# Nanobody swaps at a helical face of a DUF357 protein

A tryptophan projects from a helix of the target, a DUF357 domain-containing protein, and the starting nanobody (VHH) gathers several side chains around its ring. All structures and binding effects here are computed predictions, not experimental results.

Target sequence: MCEETRNEAEKWLKKIENLEIHSKNKKGEEFKKNIESYISDSKYFLSKNDFVKSFEAVIWAWAFLEIGEDIKILEINNK

Starting nanobody: QLQLVESGGGLVQPGGSLRLSCAASGFTFSSYFMAWVRQPHGKGLEYIATINRDGSQTYYSDSVKGRFTISRDNAKNTLYLQMNSLKPEDTAMYYCARLNFPGYGGDNYKGQGTQVTVSS

Backbone model:
């Protein structure tokens, strides 16, 4: 359980940090800042061995990224 | 096999209330973030409420904060939206959405929607 959750948190952190996130408008910039905050939170919880909170934080980052792309306020490219 | 079926929409006067439900099947409901998405006729999508896997954390758009409440019952595979103090600008098709977690690339699935009309 802990090892699986840690691995998932690290996996999705690596993947989201390998993306270029471009805001298309002011709302997109708000979403981008939220995404960056959740990534930072995920790394913080990971450093404290709170793998569940780390995983949930990176999931929130991915949620905002998916929402922003779906409503056309973010553009996502691979690095 | 994956299905999201929304219900509870209808015609309501301004200031009224409605509760939307979304029955989920064909996937492990408790493993996914869920959202309510609305689309006014001829306009773009707006994600109005998002909820994490166990329901302990939520996010609301500014347009609905304080008026709408998202919740989930993982034992019943059901997502809810309680809508209070409804306004004409809340008129839209409302969709239940499973977010494409953990970012698998475009697997955001939405149901067929339920219409909410707020009019005098």
């Amino acid at each position: 359980m802990c090892e699986e959750t840690r691995n998932e948190a690290e996996k999705w952190l690596k993947k989201i940090e390998n993306l270029e996130i471009h805001s298309k408008n002011k709302k997109g910039e708000e979403f981008k800042k939220n995404i960056e905050s959740y990534i930072s939170d995920s790394k913080y919880f990971l450093s404290k061995n709170d793998f569940v909170k780390s995983f949930e934080a990176v999931i929130w980052a991915w949620a905002f990224l998916e929402i922003g792309e779906d409503i056309k306020i973010l553009e996502i490219n691979n690095k | 096999q994956l299905q999201l079926v929304e219900s509870g929409g209808g015609l309501v006067q301004p200031g009224g209330s409605l509760r939307l439900s979304c029955a989920a099947s064909g996937f492990t409901f408790s493993s996914y973030f869920m959202a309510w998405v609305r689309q006014p006729h001829g306009k773009g999508l707006e994600y109005i409420a998002t909820i994490n896997r166990d329901g302990s954390q939520t996010y609301y758009s500014d347009s609905v904060k304080g008026r709408f409440t998202i919740s989930r019952d993982n034992a019943k595979n059901t997502l809810y939206l309680q809508m209070n103090s409804l306004k004409p600008e809340d008129t839209a098709m409302y969709y239940c959405a499973r977010l494409n977690f953990p970012g698998y690339g475009g697997d955001n699935y939405k149901g067929q929607g339920t219409q909410v009309t707020v009019s005098s």

Numbering runs sequentially along each chain, without an antibody scheme. The tryptophan is target W60, surrounded by binder F33, T50, N52, Q57 and Y59. Target F55, I59, A63, F64 and I67 extend the nonpolar surface, with acidic E56, E66 and D70 alongside. Every swap is made in the parent sequence, meaning the best nanobody so far.

## 1. L99D

L99D is predicted to weaken binding greatly, and is dropped. Binder L99 rests against target A63, E66 and I67, whereas the mutant cannot be placed reliably on the target. Aspartate probably suffers from bringing a negative charge onto a nonpolar patch beside a glutamate.

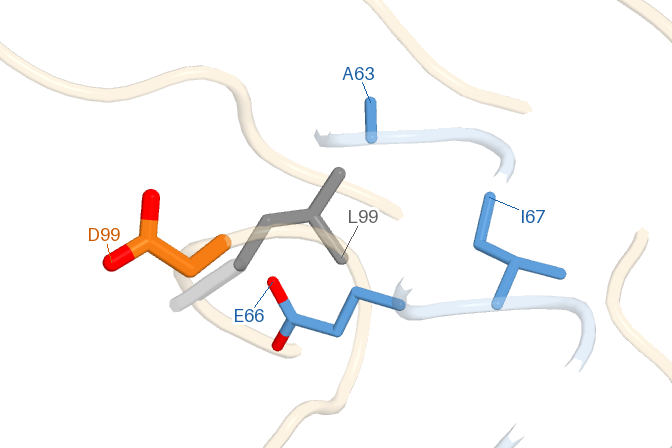
L99D laid onto the parent's pose, with the old side chain gray, the new one orange and target A63, E66 and I67 blue. The close-ups each come from a single predicted structure, whose polar contacts are dashed; a bond that most other predictions lack is treated as absent in the text.

## 2. L99Y

With L99Y, predicted binding is much weaker, so leucine stays. No dependable binding arrangement emerges to compare with leucine's contacts at target A63, E66 and I67. Tyrosine may reach too far or bury its hydroxyl without a partner.

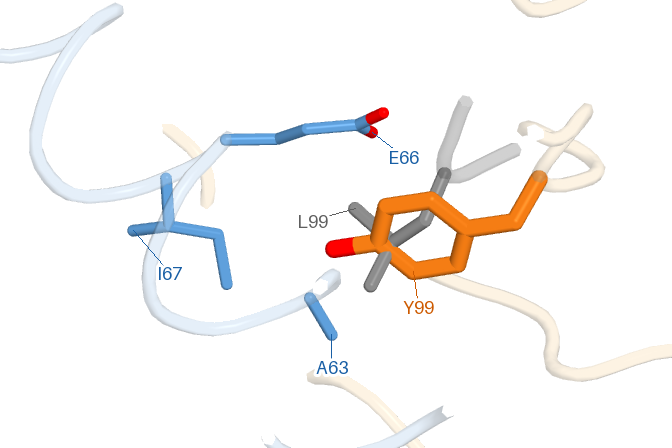
L99Y beside target A63, E66 and I67.

## 3. P102G

P102G is predicted to strengthen binding and enters the parent sequence. Proline's contact with target W12 gives way to a hydrogen bond between the glycine backbone and target E66. Glycine has the amide hydrogen that proline lacks, and its flexibility may help the loop turn toward the carboxylate.

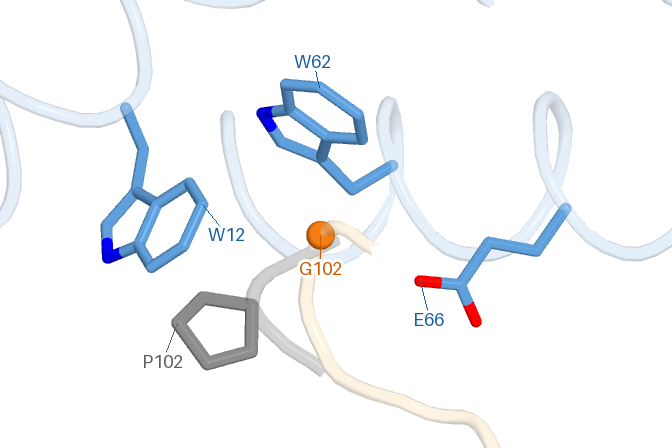
P102G with target W12, W62 and E66.

## 4. L99K + N108S

The L99K + N108S mutant is predicted to bind far worse, and neither swap is kept. In the parent, binder L99 touches target A63 and binder N108 hydrogen-bonds to target D70; the mutant's placement is uncertain. A charge on the nonpolar patch is a plausible cause, though the two swaps cannot be separated.

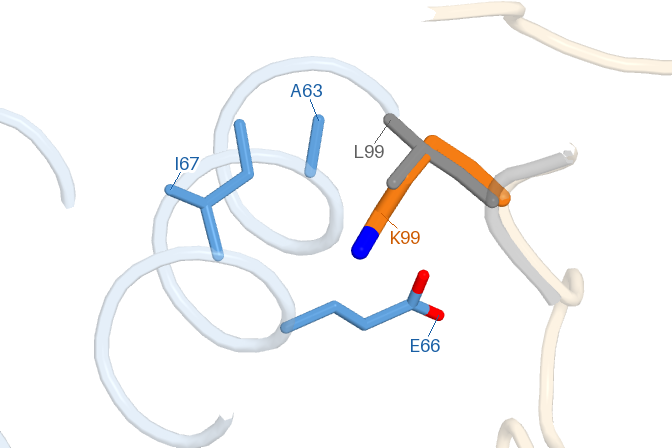
L99K laid onto the parent's pose, near target A63, E66 and I67.

## 5. F101V + G105R

The modelled interaction gets weaker with F101V + G105R, and the pair is set aside. Binder F101 spans target W12, F55 and I59, of which valine keeps only I59, alongside a backbone hydrogen bond to target E66. Binder G105 bonds through its backbone to target E69, which arginine merely grazes. Either the reduced packing or the lost bond could be responsible.

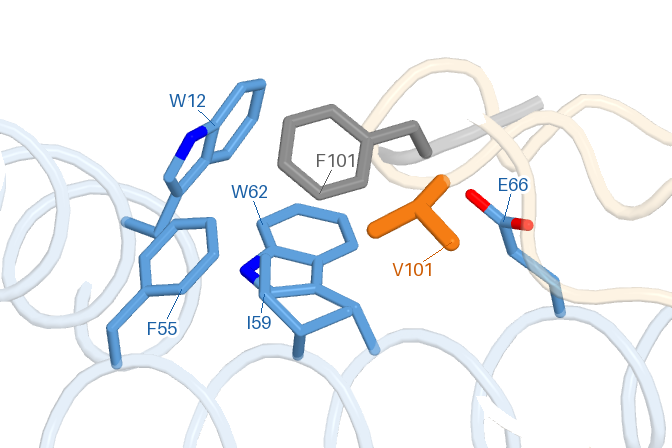
F101V among target W12, F55, I59, W62 and E66.

## 6. R53F + Q57S

Predicted binding is stronger with R53F + Q57S, and both swaps carry forward. Binder position 53 gives up a salt bridge to target E56, keeps target F55 and adds target I59. Serine at 57 still touches target W60, though without glutamine's hydrogen bond in this model. Broader nonpolar contact may outweigh the polar losses, but neither swap can be credited alone.

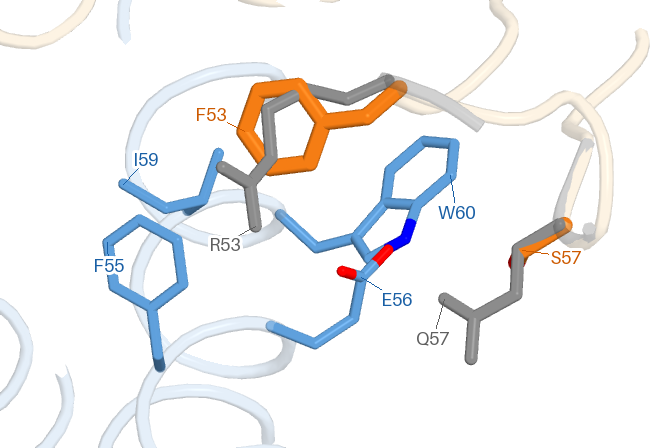
R53F + Q57S with target F55, E56, I59 and W60.

## 7. L99F

The L99F mutant is predicted to bind better and becomes the parent sequence. Leucine at this stage touches target A63 and I67, and phenylalanine covers E66 as well. Nearby, binder F101 gains target W62 and A63, binder D107 forms a salt bridge with target K72, and binder Y104 leaves target L65.

The ring seems to fill the patch and resettle the loop. Since an aromatic ring fits here, tyrosine's difficulty probably lies in its hydroxyl.

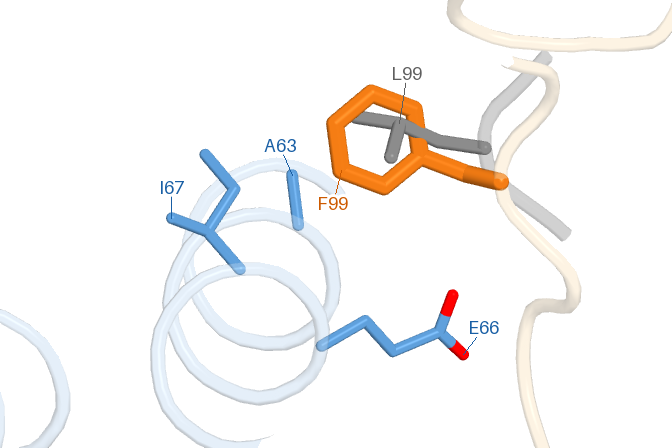
L99F against target A63, E66 and I67.

## 8. F33V

F33V is predicted to weaken binding and is not retained. Binder F33 lies across target I59, W60 and A63, while valine only brushes I59. The hydrogen bond from binder N52 to target E56 also disappears. Valine is nonpolar but apparently too short to reach this part of the helix.

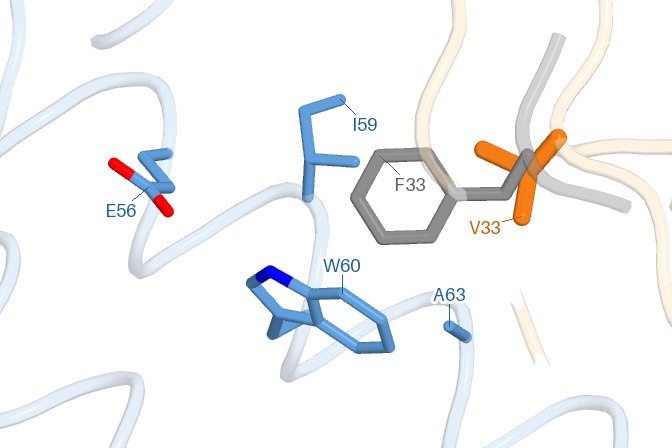
F33V with target E56, I59, W60 and A63.

## 9. Y59I

With Y59I the modelled interaction gets much weaker, so tyrosine remains. The isoleucine keeps tyrosine's contacts with target W60 and F64 and adds target Y38, so local packing does not explain the result.

Elsewhere, binder Y47 loses target I71 and its hydrogen bond to target D70, meeting target F31 and F64 instead, while binder L45 picks up I71. This suggests that binder Y59 helps set how the nanobody sits on the helix.

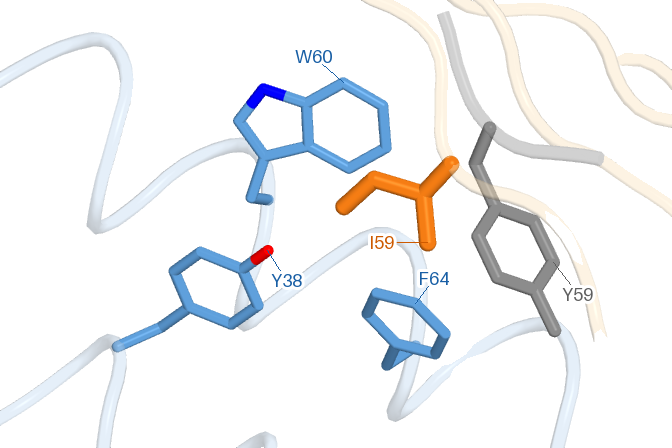
Y59I beside target Y38, W60 and F64.

## 10. Y104R

Y104R leaves predicted binding about the same, and the parent sequence stands. Binder Y104 lies against target L19, I76 and N78 and hydrogen-bonds to N78. Arginine keeps touching I76, bonds to its backbone and forms a salt bridge with target E69.

The bond from binder S57 to target W60, present in this parent, is lost. Binder D107 loses both its salt bridge to target K72 and its unfavorable closeness to target D70. The gains and losses plausibly cancel.

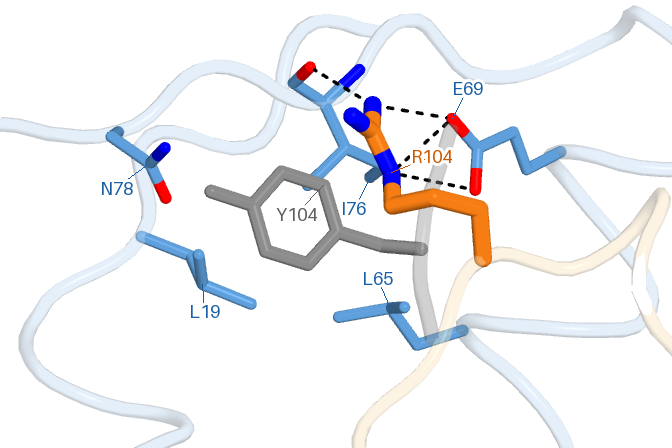
Y104R with target L19, L65, E69, I76 and N78.

## 11. F53A

Predicted binding is weaker for F53A, which is discarded. Phenylalanine covers target F55 and I59, but alanine makes no lasting contact, and the salt bridge from binder D107 to target K72 also goes. Position 53 appears to need reach, which both phenylalanine and the original arginine supply.

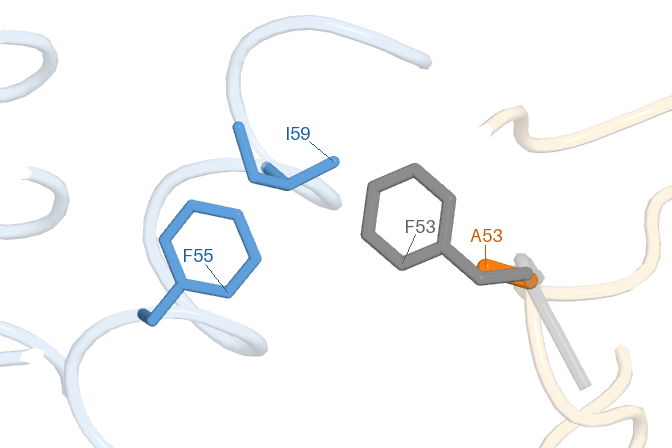
F53A near target F55 and I59.

## 12. S57Y

S57Y is predicted to weaken binding sharply, so serine stays. Tyrosine still touches target W60 but lacks serine's hydrogen bond to it, and binder D107 parts from target K72. Both losses also occur with Y104R at little net cost, so the bulk of the ring may matter more.

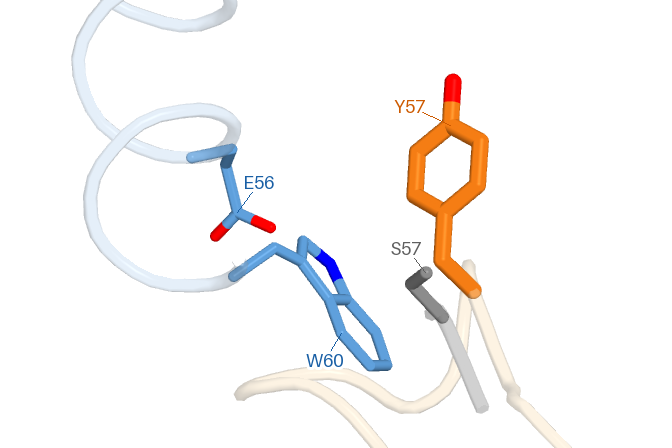
S57Y beside target E56 and W60.

## 13. F33I + F99V

The modelled interaction gets far weaker with F33I + F99V, and both phenylalanines remain in the parent. Binder position 33 loses target W60 and A63, keeping only I59. Position 99 loses target A63 and I67, keeping only E66.

Hydrogen bonds vanish from binder N52 to target E56 and from the backbones of binder N100 and F101 to target E66, although binder N108 gains a backbone bond to target D70. The smaller, branched side chains probably leave the area around A63 underfilled, with each swap's share unknown.

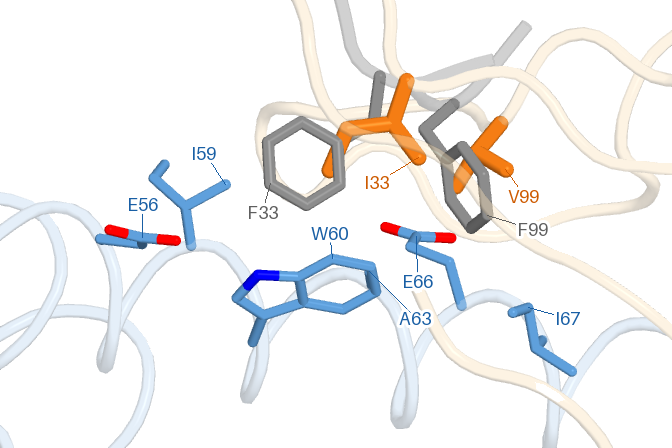
F33I + F99V with target E56, I59, W60, A63, E66 and I67.

## 14. Y59T + Y104G

The Y59T + Y104G mutant is predicted to bind much worse and goes no further. Threonine retains target W60 and F64, while glycine gives up the contacts with target L19, I76 and N78. Binder F33 loses target A63, and binder Y47 trades target D70 for F64. That shift echoes Y59I and hints at position 59, but removing the ring at 104 may contribute too.

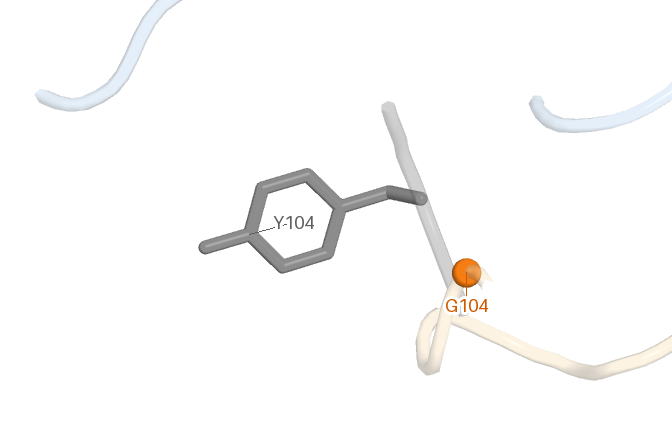
Y104G with the parent laid onto the mutant's pose and no target residue near enough to draw.

## 15. G102A

G102A is predicted to weaken binding, and glycine is kept. The backbone hydrogen bond to target E66 disappears, and alanine finds no consistent contact in its place. Alanine does have an amide hydrogen, so glycine's advantage over both it and proline probably comes from small size or backbone freedom.

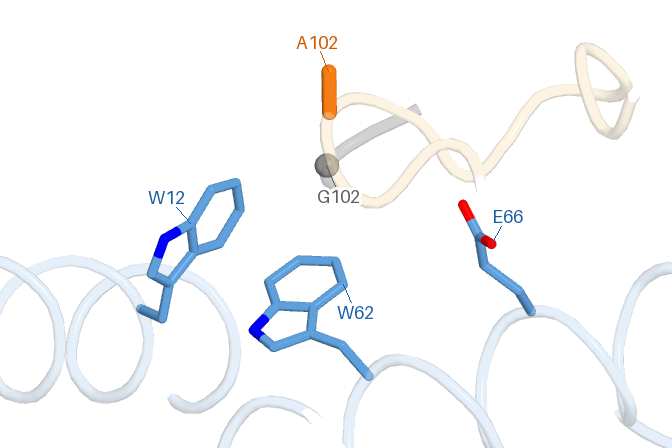
G102A with target W12, W62 and E66.

## 16. S57R

With S57R, predicted binding is far weaker, leaving the parent sequence unchanged. Arginine stays against target W60 but loses serine's hydrogen bond, a change that hardly explains so large an effect. As with tyrosine, a large side chain may be hard to accommodate beside the tryptophan.

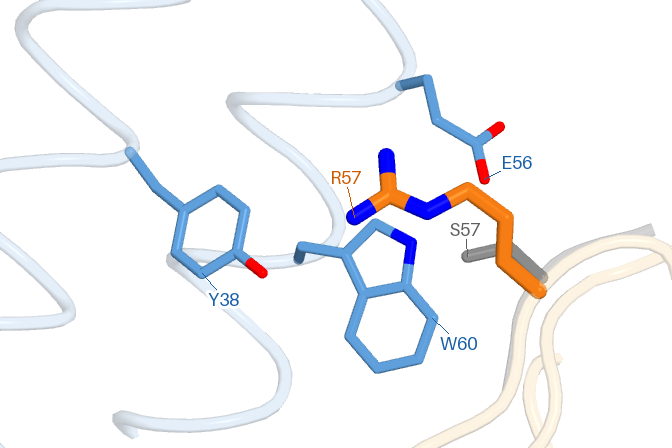
S57R near target Y38, E56 and W60.

## The resulting design

The best design is mutant 7, which carries R53F + Q57S + L99F + P102G. Its predicted binding is much stronger than that of the starting nanobody, and its interface is modelled with confidence.

Final nanobody: QLQLVESGGGLVQPGGSLRLSCAASGFTFSSYFMAWVRQPHGKGLEYIATINFDGSSTYYSDSVKGRFTISRDNAKNTLYLQMNSLKPEDTAMYYCARFNFGGYGGDNYKGQGTQVTVSS

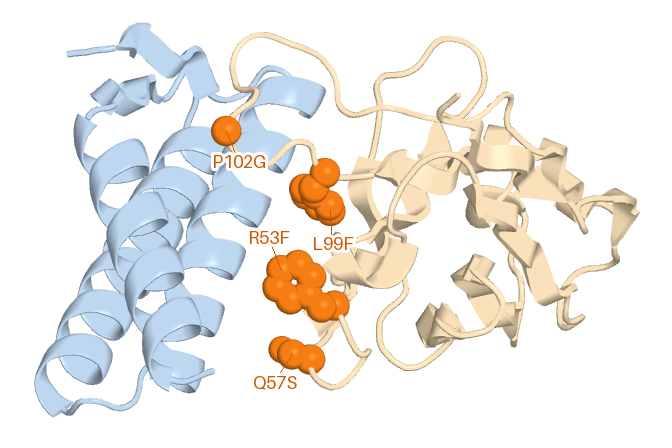
The whole final complex, with the target pale blue, the binder pale orange and the side chains that differ from the start as orange spheres.

## What this target wants from a binder

The predictions favor aromatic rings along the nonpolar helical face. Binder F33 covers target I59, W60 and A63, and binder F99 covers target A63, E66 and I67. Binder F53 reaches target F55 and I59, while binder F101 spans target W12, I59, W62 and A63, though its only swap comes in a pair. Tyrosine is favored at binder position 59, against target W60 and F64, where it may help keep binder Y47 bonded to target D70.

Small residues are favored at two points. Glycine at binder position 102 joins the backbones of N100 and F101 in bonding to target E66, and serine at binder position 57 fits beside target W60. Binder position 104 is more permissive, taking tyrosine or arginine with similar predicted binding.

The predictions argue against a charge or a tyrosine hydroxyl at binder position 99, shorter side chains at 33, 53 or 59, tyrosine or arginine at 57, and even a methyl group at 102.